# Designing a nanobody against a CoA-binding domain-containing protein

Our target was a CoA-binding domain-containing protein, or possibly one domain of it. The site was a surface of helices and adjoining loops, rich in glycine, alanine and other nonpolar residues.

Here is the target: MIERVVRGMRTVAVVGASASPDRPSHQVARYLLDRGVDVVAVNPNLDELFGRPAYPTLLALPGPVDVVDVFRRPEAVPTIAEQAVALGAGALWLQFGVISEEGARIAAEGGLDVVVDRCLKVEHALLR

And here is the starting nanobody: QVQLVESGGGLVQAGGSLRLSCAASGFTFPILQMAWYRQAPGKEREWVAAINVKTGYIRYADSVKGRFTISRDNAKNTVYLQMNSLKPEDTAVYYCNVISISDADVFSRYWGQGTQVTVSA

The predicted pose of the binder on its target:
Amino acid sequence: MIERVVRGMRTVAVVGASASPDRPSHQVARYLLDRGVDVVAVNPNLDELFGRPAYPTLLALPGPVDVVDVFRRPEAVPTIAEQAVALGAGALWLQFGVISEEGARIAAEGGLDVVVDRCLKVEHALLR
Amino acid sequence: QVQLVESGGGLVQAGGSLRLSCAASGFTFPILQMAWYRQAPGKEREWVAAINVKTGYIRYADSVKGRFTISRDNAKNTVYLQMNSLKPEDTAVYYCNVISISDADVFSRYWGQGTQVTVSA
Repeated sequence: MIERVVRGMRTVAVVGASASPDRPSHQVARYLLDRGVDVVAVNPNLDELFGRPAYPTLLALPGPVDVVDVFRRPEAVPTIAEQAVALGAGALWLQFGVISEEGARIAAEGGLDVVVDRCLKVEHALLR
Repeated sequence: QVQLVESGGGLVQAGGSLRLSCAASGFTFPILQMAWYRQAPGKEREWVAAINVKTGYIRYADSVKGRFTISRDNAKNTVYLQMNSLKPEDTAVYYCNVISISDADVFSRYWGQGTQVTVSA
């Protein structure tokens, strides 16, 4: 499953993206963008990231994405999962330490692939 | 009052076709997604197909890709599932599902009563 998600991802929404270079969400977003992935930042406190528009929520995106990559506290994950299902995402990816059984269940029941407690940058690098 | 009314189920031989309909009414908040789920006897309910209302983006479960087609009538808030090349494994109660969002950004899921599909060998 992980290999299929990583090899097939062309558009990734980074939920909790940050303008601060010392934040993991910034570093993963930069890494993916540098490798030709179409990265979309989702954070209500950003207007842009890396010269591209940022969006306040997943529901504001102009279209679906292949992966919803989550850097948020676990209690936020169920709502993000509902948004990902409604958007029509292919996968919900919960980064290191982001563990929500309810959120994972919502996404899986909505037909998404679910990855928990893994880093998308790490997994992408391992498959090069 | 929100209502989801499924129709179109029945008994069909393997290889046959059925078209399911779900009419949604009574929604005062935006509908975000309309979807079909199914539940076979003794199994958990599983997702089959979904359509995003805003963008028209469509997803299918792997088990039905190429055989089932989801579509929506924008004017009538009705979602359809065209089921072709039916197999005995497709035997289930099929449920319409709708996701909406309230003014307070609260997501709600709505379920129909279900319609039985039985595929005989």

Every structure and every change in binding that I describe was computed, not measured. Numbering is sequential along each chain, rather than by an antibody scheme.

At the start, the binder's L32 and Q33 in CDR1 lay over the target's L59, V85 and A86. CDR2 reached from the target's P64 across to G110, while CDR3 covered its L59, E82 and Q83. From the framework, the binder's Y37 hydrogen-bonded to the backbone of the target's E109, and W47 rested against the target's G110 and G111. Each mutant was built on the running best and compared with it.

1. What F107R did to predicted binding, relative to the starting design, was reduce it sharply. This CDR3 phenylalanine had rested against the target's L59, E82 and Q83, and with arginine the binder could not be placed reliably. A positive charge near E82 might sound attractive, but it apparently could not replace a flat, nonpolar ring. The start remained the running best.

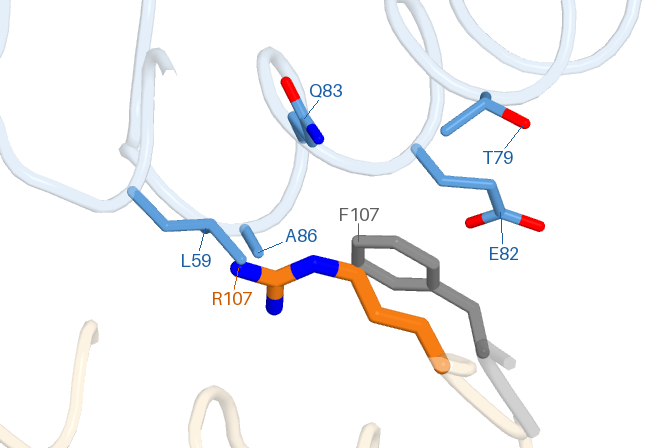
F107R is overlaid on the earlier pose, with the old side chain gray, the new one orange, and target residues including L59, E82 and Q83 blue. Only one of the repeated predictions is pictured each time, with dashes for its possible hydrogen bonds; the text goes by what most predictions agree on, which may be fewer bonds.

2. Honestly, the I101M mutant looked like a long step backward in the prediction. I101, in CDR3, had only grazed the target's L59, yet methionine left no convincing complex, so isoleucine stayed. That faint contact does not explain the loss; perhaps the branched side chain helped shape the loop.

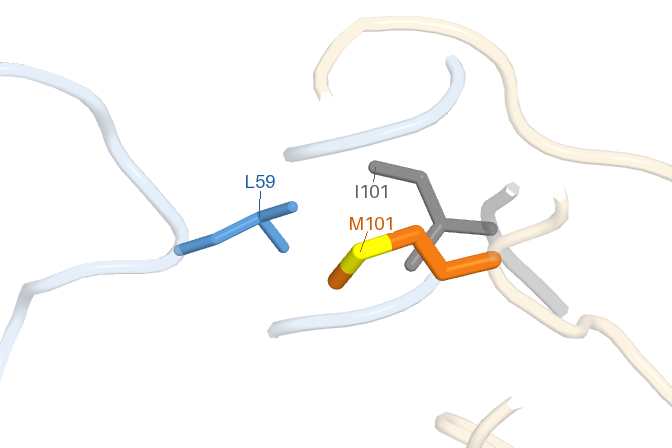
I101M is overlaid on the earlier pose beside the target's L59.

3. The predicted binding verdict on T55F: greatly improved. Threonine at this CDR2 position had scarcely reached the target's P62 and G63, whereas phenylalanine lay against them. Proline and glycine offer good surfaces for an aromatic ring, which probably explains the gain. Elsewhere, the binder's Q33 gained a hydrogen bond to the target's V85 backbone, and R59 traded its bond to the target's G110 for contact with A89. This mutant became the running best.

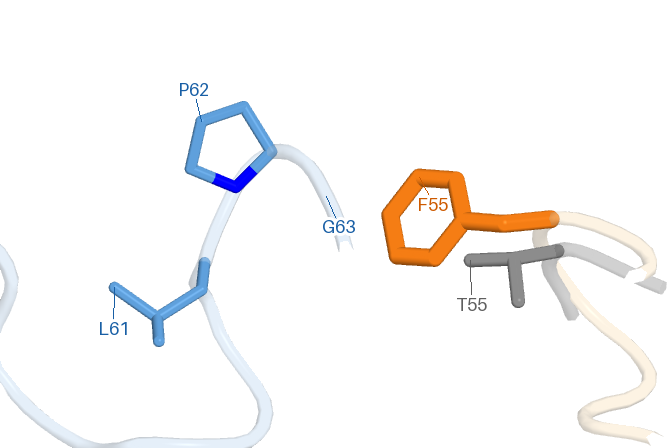
T55F is shown with the target's L61, P62 and G63.

4. What N52Y did to modelled binding was reduce it. The CDR2 asparagine had hydrogen-bonded to the target's A86 backbone; tyrosine instead pressed against A86, L87 and G88. Other packing grew too, but the binder's Y37 lost its bond to the target's E109, and R59 let go of the target's G88 and A89. Extra bulk seemed a poor exchange for hydrogen bonds, and N52 was kept.

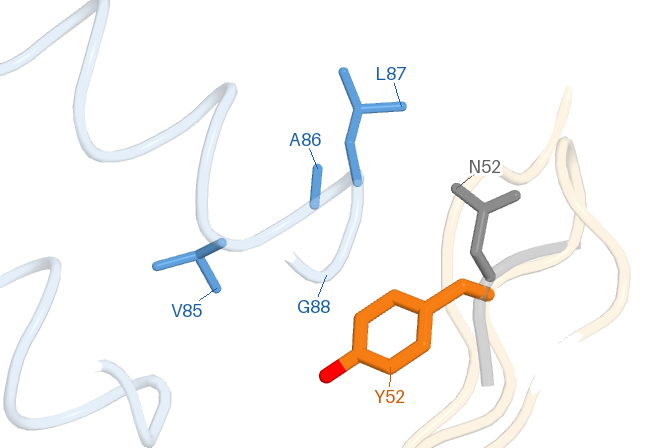
N52Y is shown with the target's V85, A86, L87 and G88.

5. The I99L mutant looked like an improvement in predicted binding. Before and after, this CDR3 residue sat against the target's A86, so the contacts alone don't tell us why. Leucine branches farther from the backbone and may have fitted the small alanine more comfortably. L99 was carried forward alongside F55.

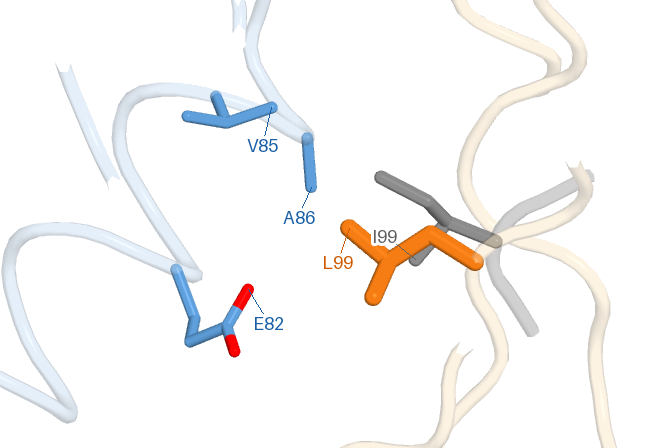
I99L is shown with the target's E82, V85 and A86.

6. The computed verdict on K54A/F55N/Y57S: binding worsened greatly. All three substitutions lay in CDR2. Alanine removed K54's hydrogen bond to the target's L59 backbone, N55 swapped packing on the target's P62 and G63 for a bond to its L87 backbone, and S57 retained the target's P64 but not G88. The binder's N52 also lost its bond to the target's A86. This mutant alone could not apportion the blame, and it was dropped.

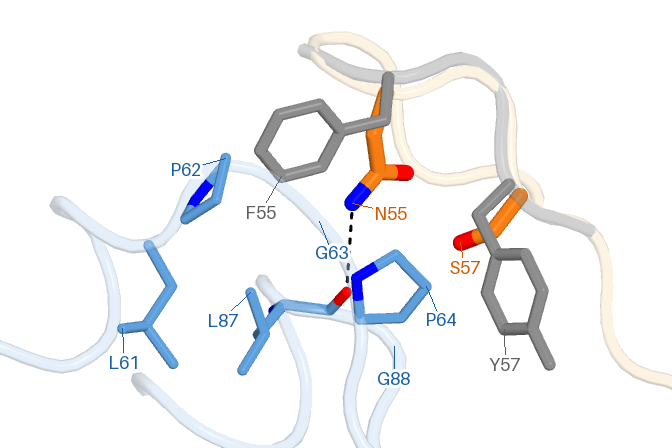
F55N and Y57S are shown with target residues including P62, G63, P64, L87 and G88.

7. What Y57S alone did to predicted binding was cut it severely. Tyrosine had covered the target's P64 and G88, and with serine no dependable binding arrangement emerged. In this version of the binder, the ring seemed an important bridge between those target loops. The running best was unchanged.

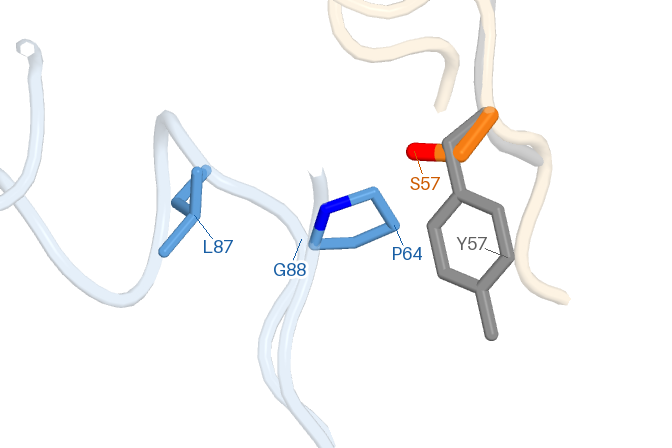
Y57S is overlaid on the earlier pose near the target's P64, L87 and G88.

8. Frankly, F55N alone looked like a major setback in the model. With the ring gone from the target's P62 and G63, the binder's position became uncertain. A small polar amide presumably could not cover that surface, which agrees with threonine's poorer showing. F55 stayed.

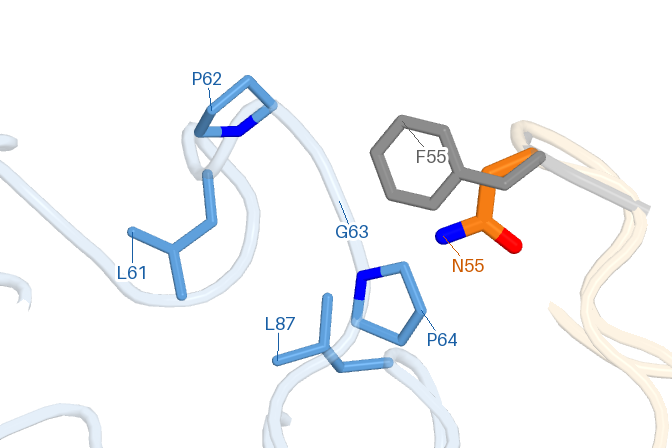
F55N is overlaid on the earlier pose near the target's P62, G63, P64 and L87.

9. The verdict on L99F: predicted binding was much worse. Phenylalanine kept leucine's contact with the target's A86 and added E82, but the binder's R59 lost its packing on the target's G88 and its bond to the A89 backbone. I suspect the ring was too large and disturbed the fit farther along. Leucine was retained.

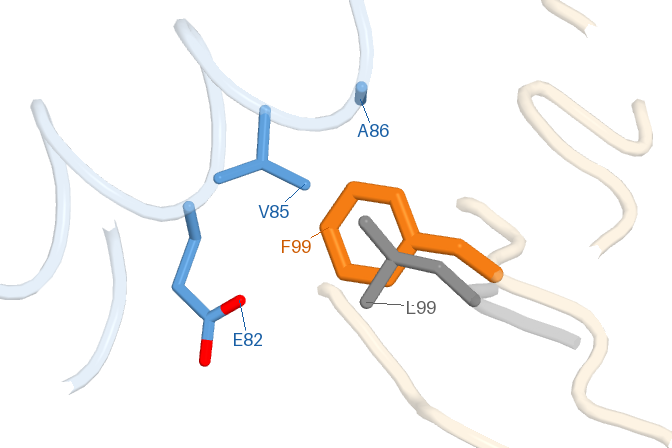
L99F is shown with the target's E82, V85 and A86.

10. What K54I/F55N/R109H did to computed binding was lower it drastically. The substitutions removed the lysine bonded to the target's L59 backbone, the ring on its P62 and G63, and the CDR3 arginine that formed a salt bridge with its E82. No trustworthy complex resulted, and nothing was kept. Since F55N was already damaging alone, we learned little about the other two.

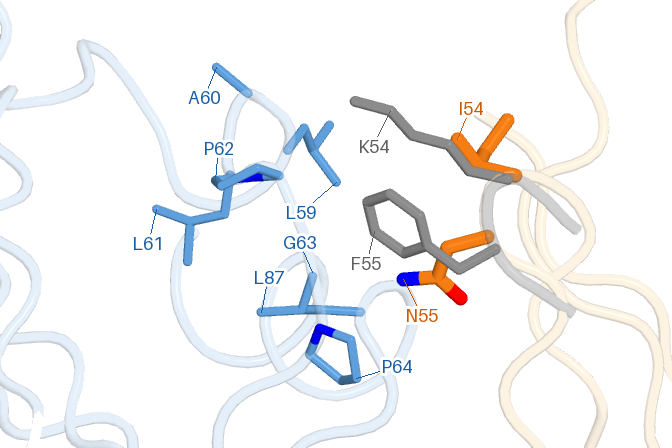
F55N and K54I are overlaid on the earlier pose beside the target's L59 through P64 and L87.

11. The N52S/F55Y/R59K mutant looked like a big step backward for predicted binding. Y55 kept contact with the target's P62 and G63, touched L87 and bonded to the L61 backbone. But S52 lost asparagine's bond to the target's A86. Also in CDR2, R59 had touched the target's G88 and bonded to the backbones of A89 and G111, while lysine held only G111. The whole binder shifted as well. Lost backbone bonds may have mattered, though no substitution was isolated, and all were discarded.

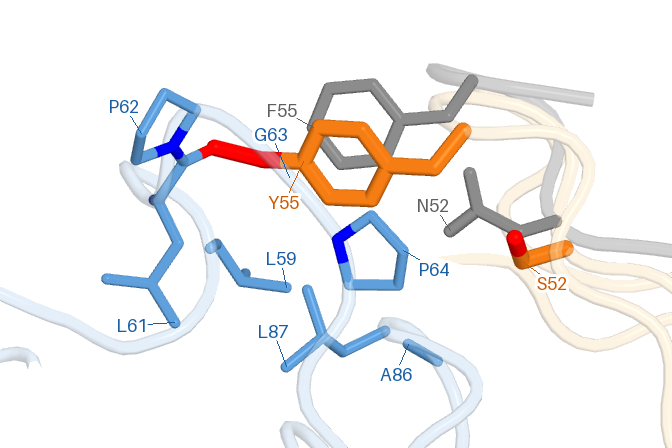
F55Y and N52S are shown with target residues including L61, P62, G63, A86 and L87.

12. The modelled binding verdict on R59G: far worse. Glycine had no side chain to reach the target's G88, A89 and G111, and the binder found no well-defined placement. Arginine's long reach and several hydrogen-bond donors probably suited the exposed backbone of those loops. R59 stayed.

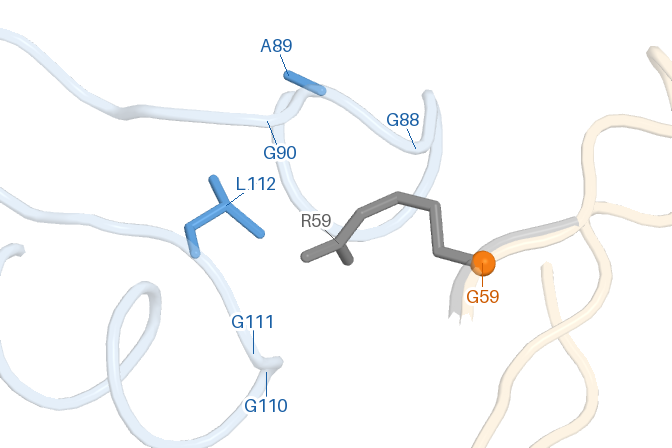
R59G is overlaid on the earlier pose near target residues including G88, A89 and G111.

13. What Q33R/Y57S/I101L did to predicted binding was improve it. In CDR1, Q33 had bonded to the target's V85 backbone; arginine lay along V85 and G110 and bonded to the G110 backbone. S57 gave up tyrosine's packing and merely brushed the target's P64 and L87, while L101, like isoleucine, hardly met its L59. The binder's R59 exchanged the target's G88 and A89 for G90, W47 lost the target's G110, and framework residue D62 gained a salt bridge with the target's R4. Remember that Y57S alone had been very damaging. R33 may have compensated by supporting a different set of contacts, but it was never tested alone. All three substitutions entered the running best.

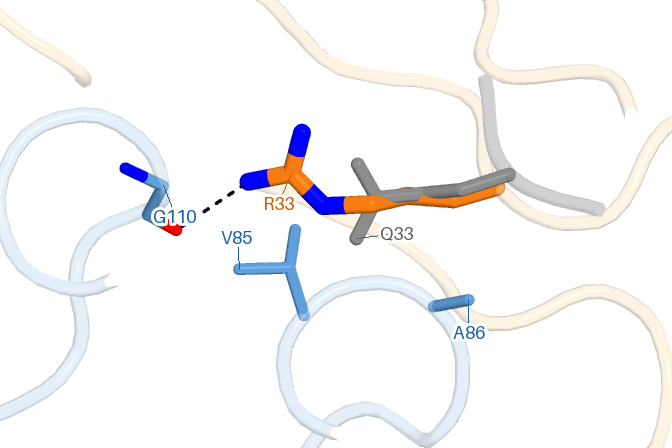
Q33R is shown with the target's V85, A86 and G110.

14. Honestly, R33L/F55N/S108E looked like a large loss in computed binding. Leucine could not make R33's side-chain bond to the target's G110, and asparagine removed a ring that by now covered the target's P62, G63, P64 and L87. S108, in CDR3, had made no lasting contact. The complex could not be modelled with confidence, and F55N obscured whatever the others did. None was adopted.

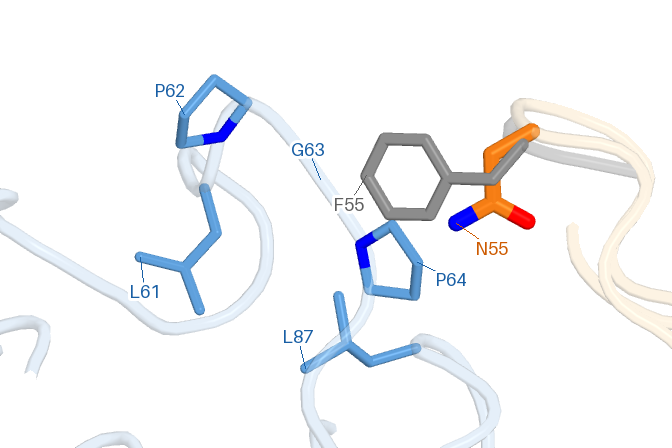
F55N is overlaid on the earlier pose against the target's L61 through P64 and L87.

15. The verdict on V53A/K54G/A104P: expected binding fell steeply. K54 had bonded to the backbones of the target's L59 and L61, whereas V53 in CDR2 and A104 in CDR3 had no consistent target partner. The mutant had no reliable docking position. Losing the lysine is a plausible cause, but glycine and proline could also have altered the binder's loops. The running best stood.

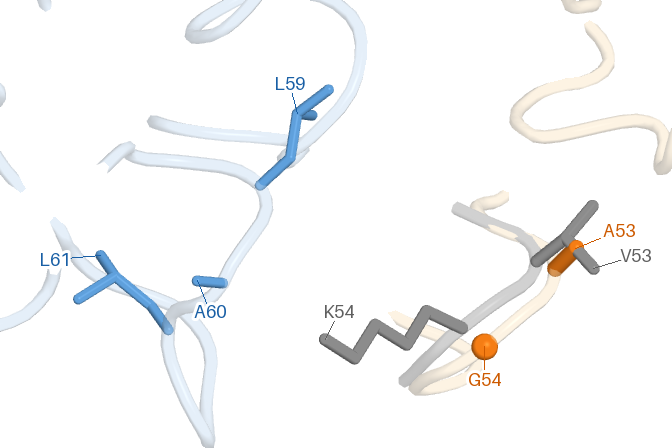
K54G and V53A are overlaid on the earlier pose near the target's L59, A60 and L61.

16. What S102P did to predicted binding was essentially nothing. Neither residue at this CDR3 position engaged the target steadily, although the binder's F107 picked up contact with the target's L59. The loop seemed to tolerate proline without profiting from it, so serine stayed.

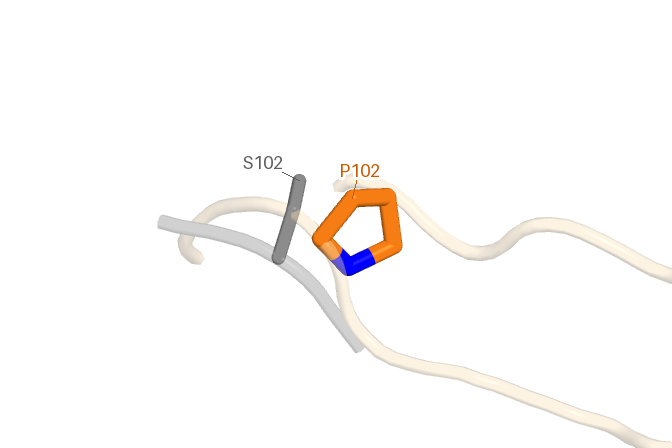
S102P is shown with no target residue near enough to draw.

17. The L99S mutant looked like a step backward in modelled binding. Serine lost leucine's contact with the target's A86. New packing by the binder's R33, W47 and F107, on the target's A86, G110 and L59 respectively, apparently did not make up for it. The position seemed to prefer a medium-sized nonpolar side chain, and leucine was kept.

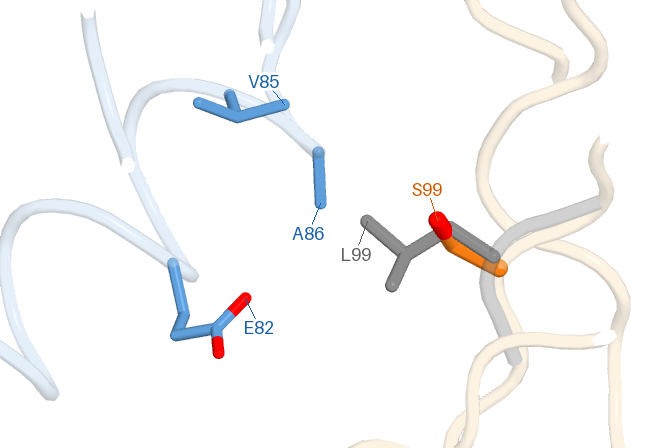
L99S is shown with the target's E82, V85 and A86.

18. The predicted binding verdict on R33L/F55N/L99K: greatly worsened. The mutant gave up the arginine at the target's G110 and the ring on its P62 loop, and put a charge where leucine had met its A86. No credible complex emerged. Each substitution could have hurt, but only F55N had been tested alone. The mutant was set aside.

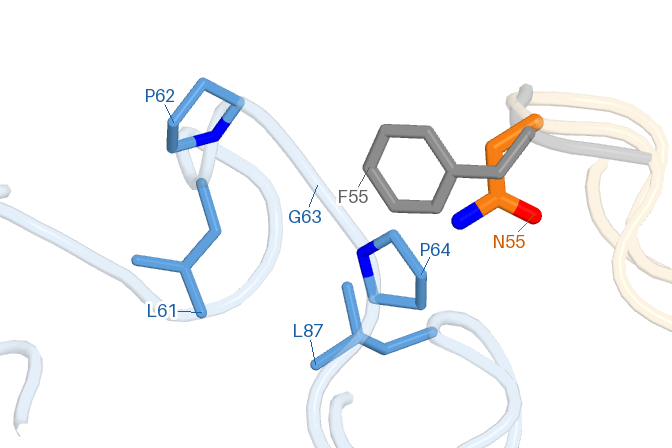
F55N is overlaid on the earlier pose beside target residues including P62, G63, P64 and L87.

The overall best was therefore mutant 13, carrying Q33R/T55F/Y57S/I99L/I101L. It was predicted to bind far better than the start, and its interface was modelled with confidence.

Here is its sequence: QVQLVESGGGLVQAGGSLRLSCAASGFTFPILRMAWYRQAPGKEREWVAAINVKFGSIRYADSVKGRFTISRDNAKNTVYLQMNSLKPEDTAVYYCNVLSLSDADVFSRYWGQGTQVTVSA

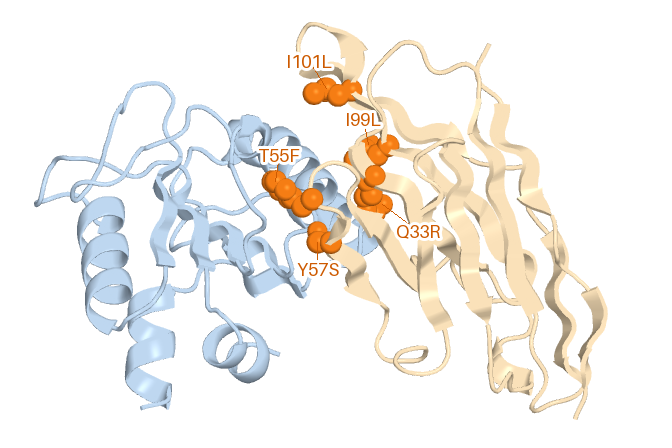
The final complex is shown with the target pale blue, the binder pale orange, and the side chains that differ from the start as orange spheres.

So what did this target want? First, the predictions favored well-fitted nonpolar cover: phenylalanine at binder position 55 over the target's proline-rich loop, phenylalanine at 107 against its E82 and Q83, and leucine at 99, which joined the binder's L32 on the target's A86.

Second, they favored hydrogen-bond donors that reached the target's backbone: a compact asparagine at binder position 52, arginine at 59 and, on less direct evidence, arginine at 33 and lysine at 54. The binder's Y37 and W47, with salt bridges from its D62 and R109 to the target's R4 and E82, completed the modelled interface, though none was tested alone.

The predictions argued against small polar residues at binder positions 55 and 99, bulky rings at 52 and 99, glycine at 59, methionine at 101 and arginine at 107. And they accepted losing the tyrosine at 57 only in the company of Q33R/I101L, so a substitution is best judged together with the design that carries it.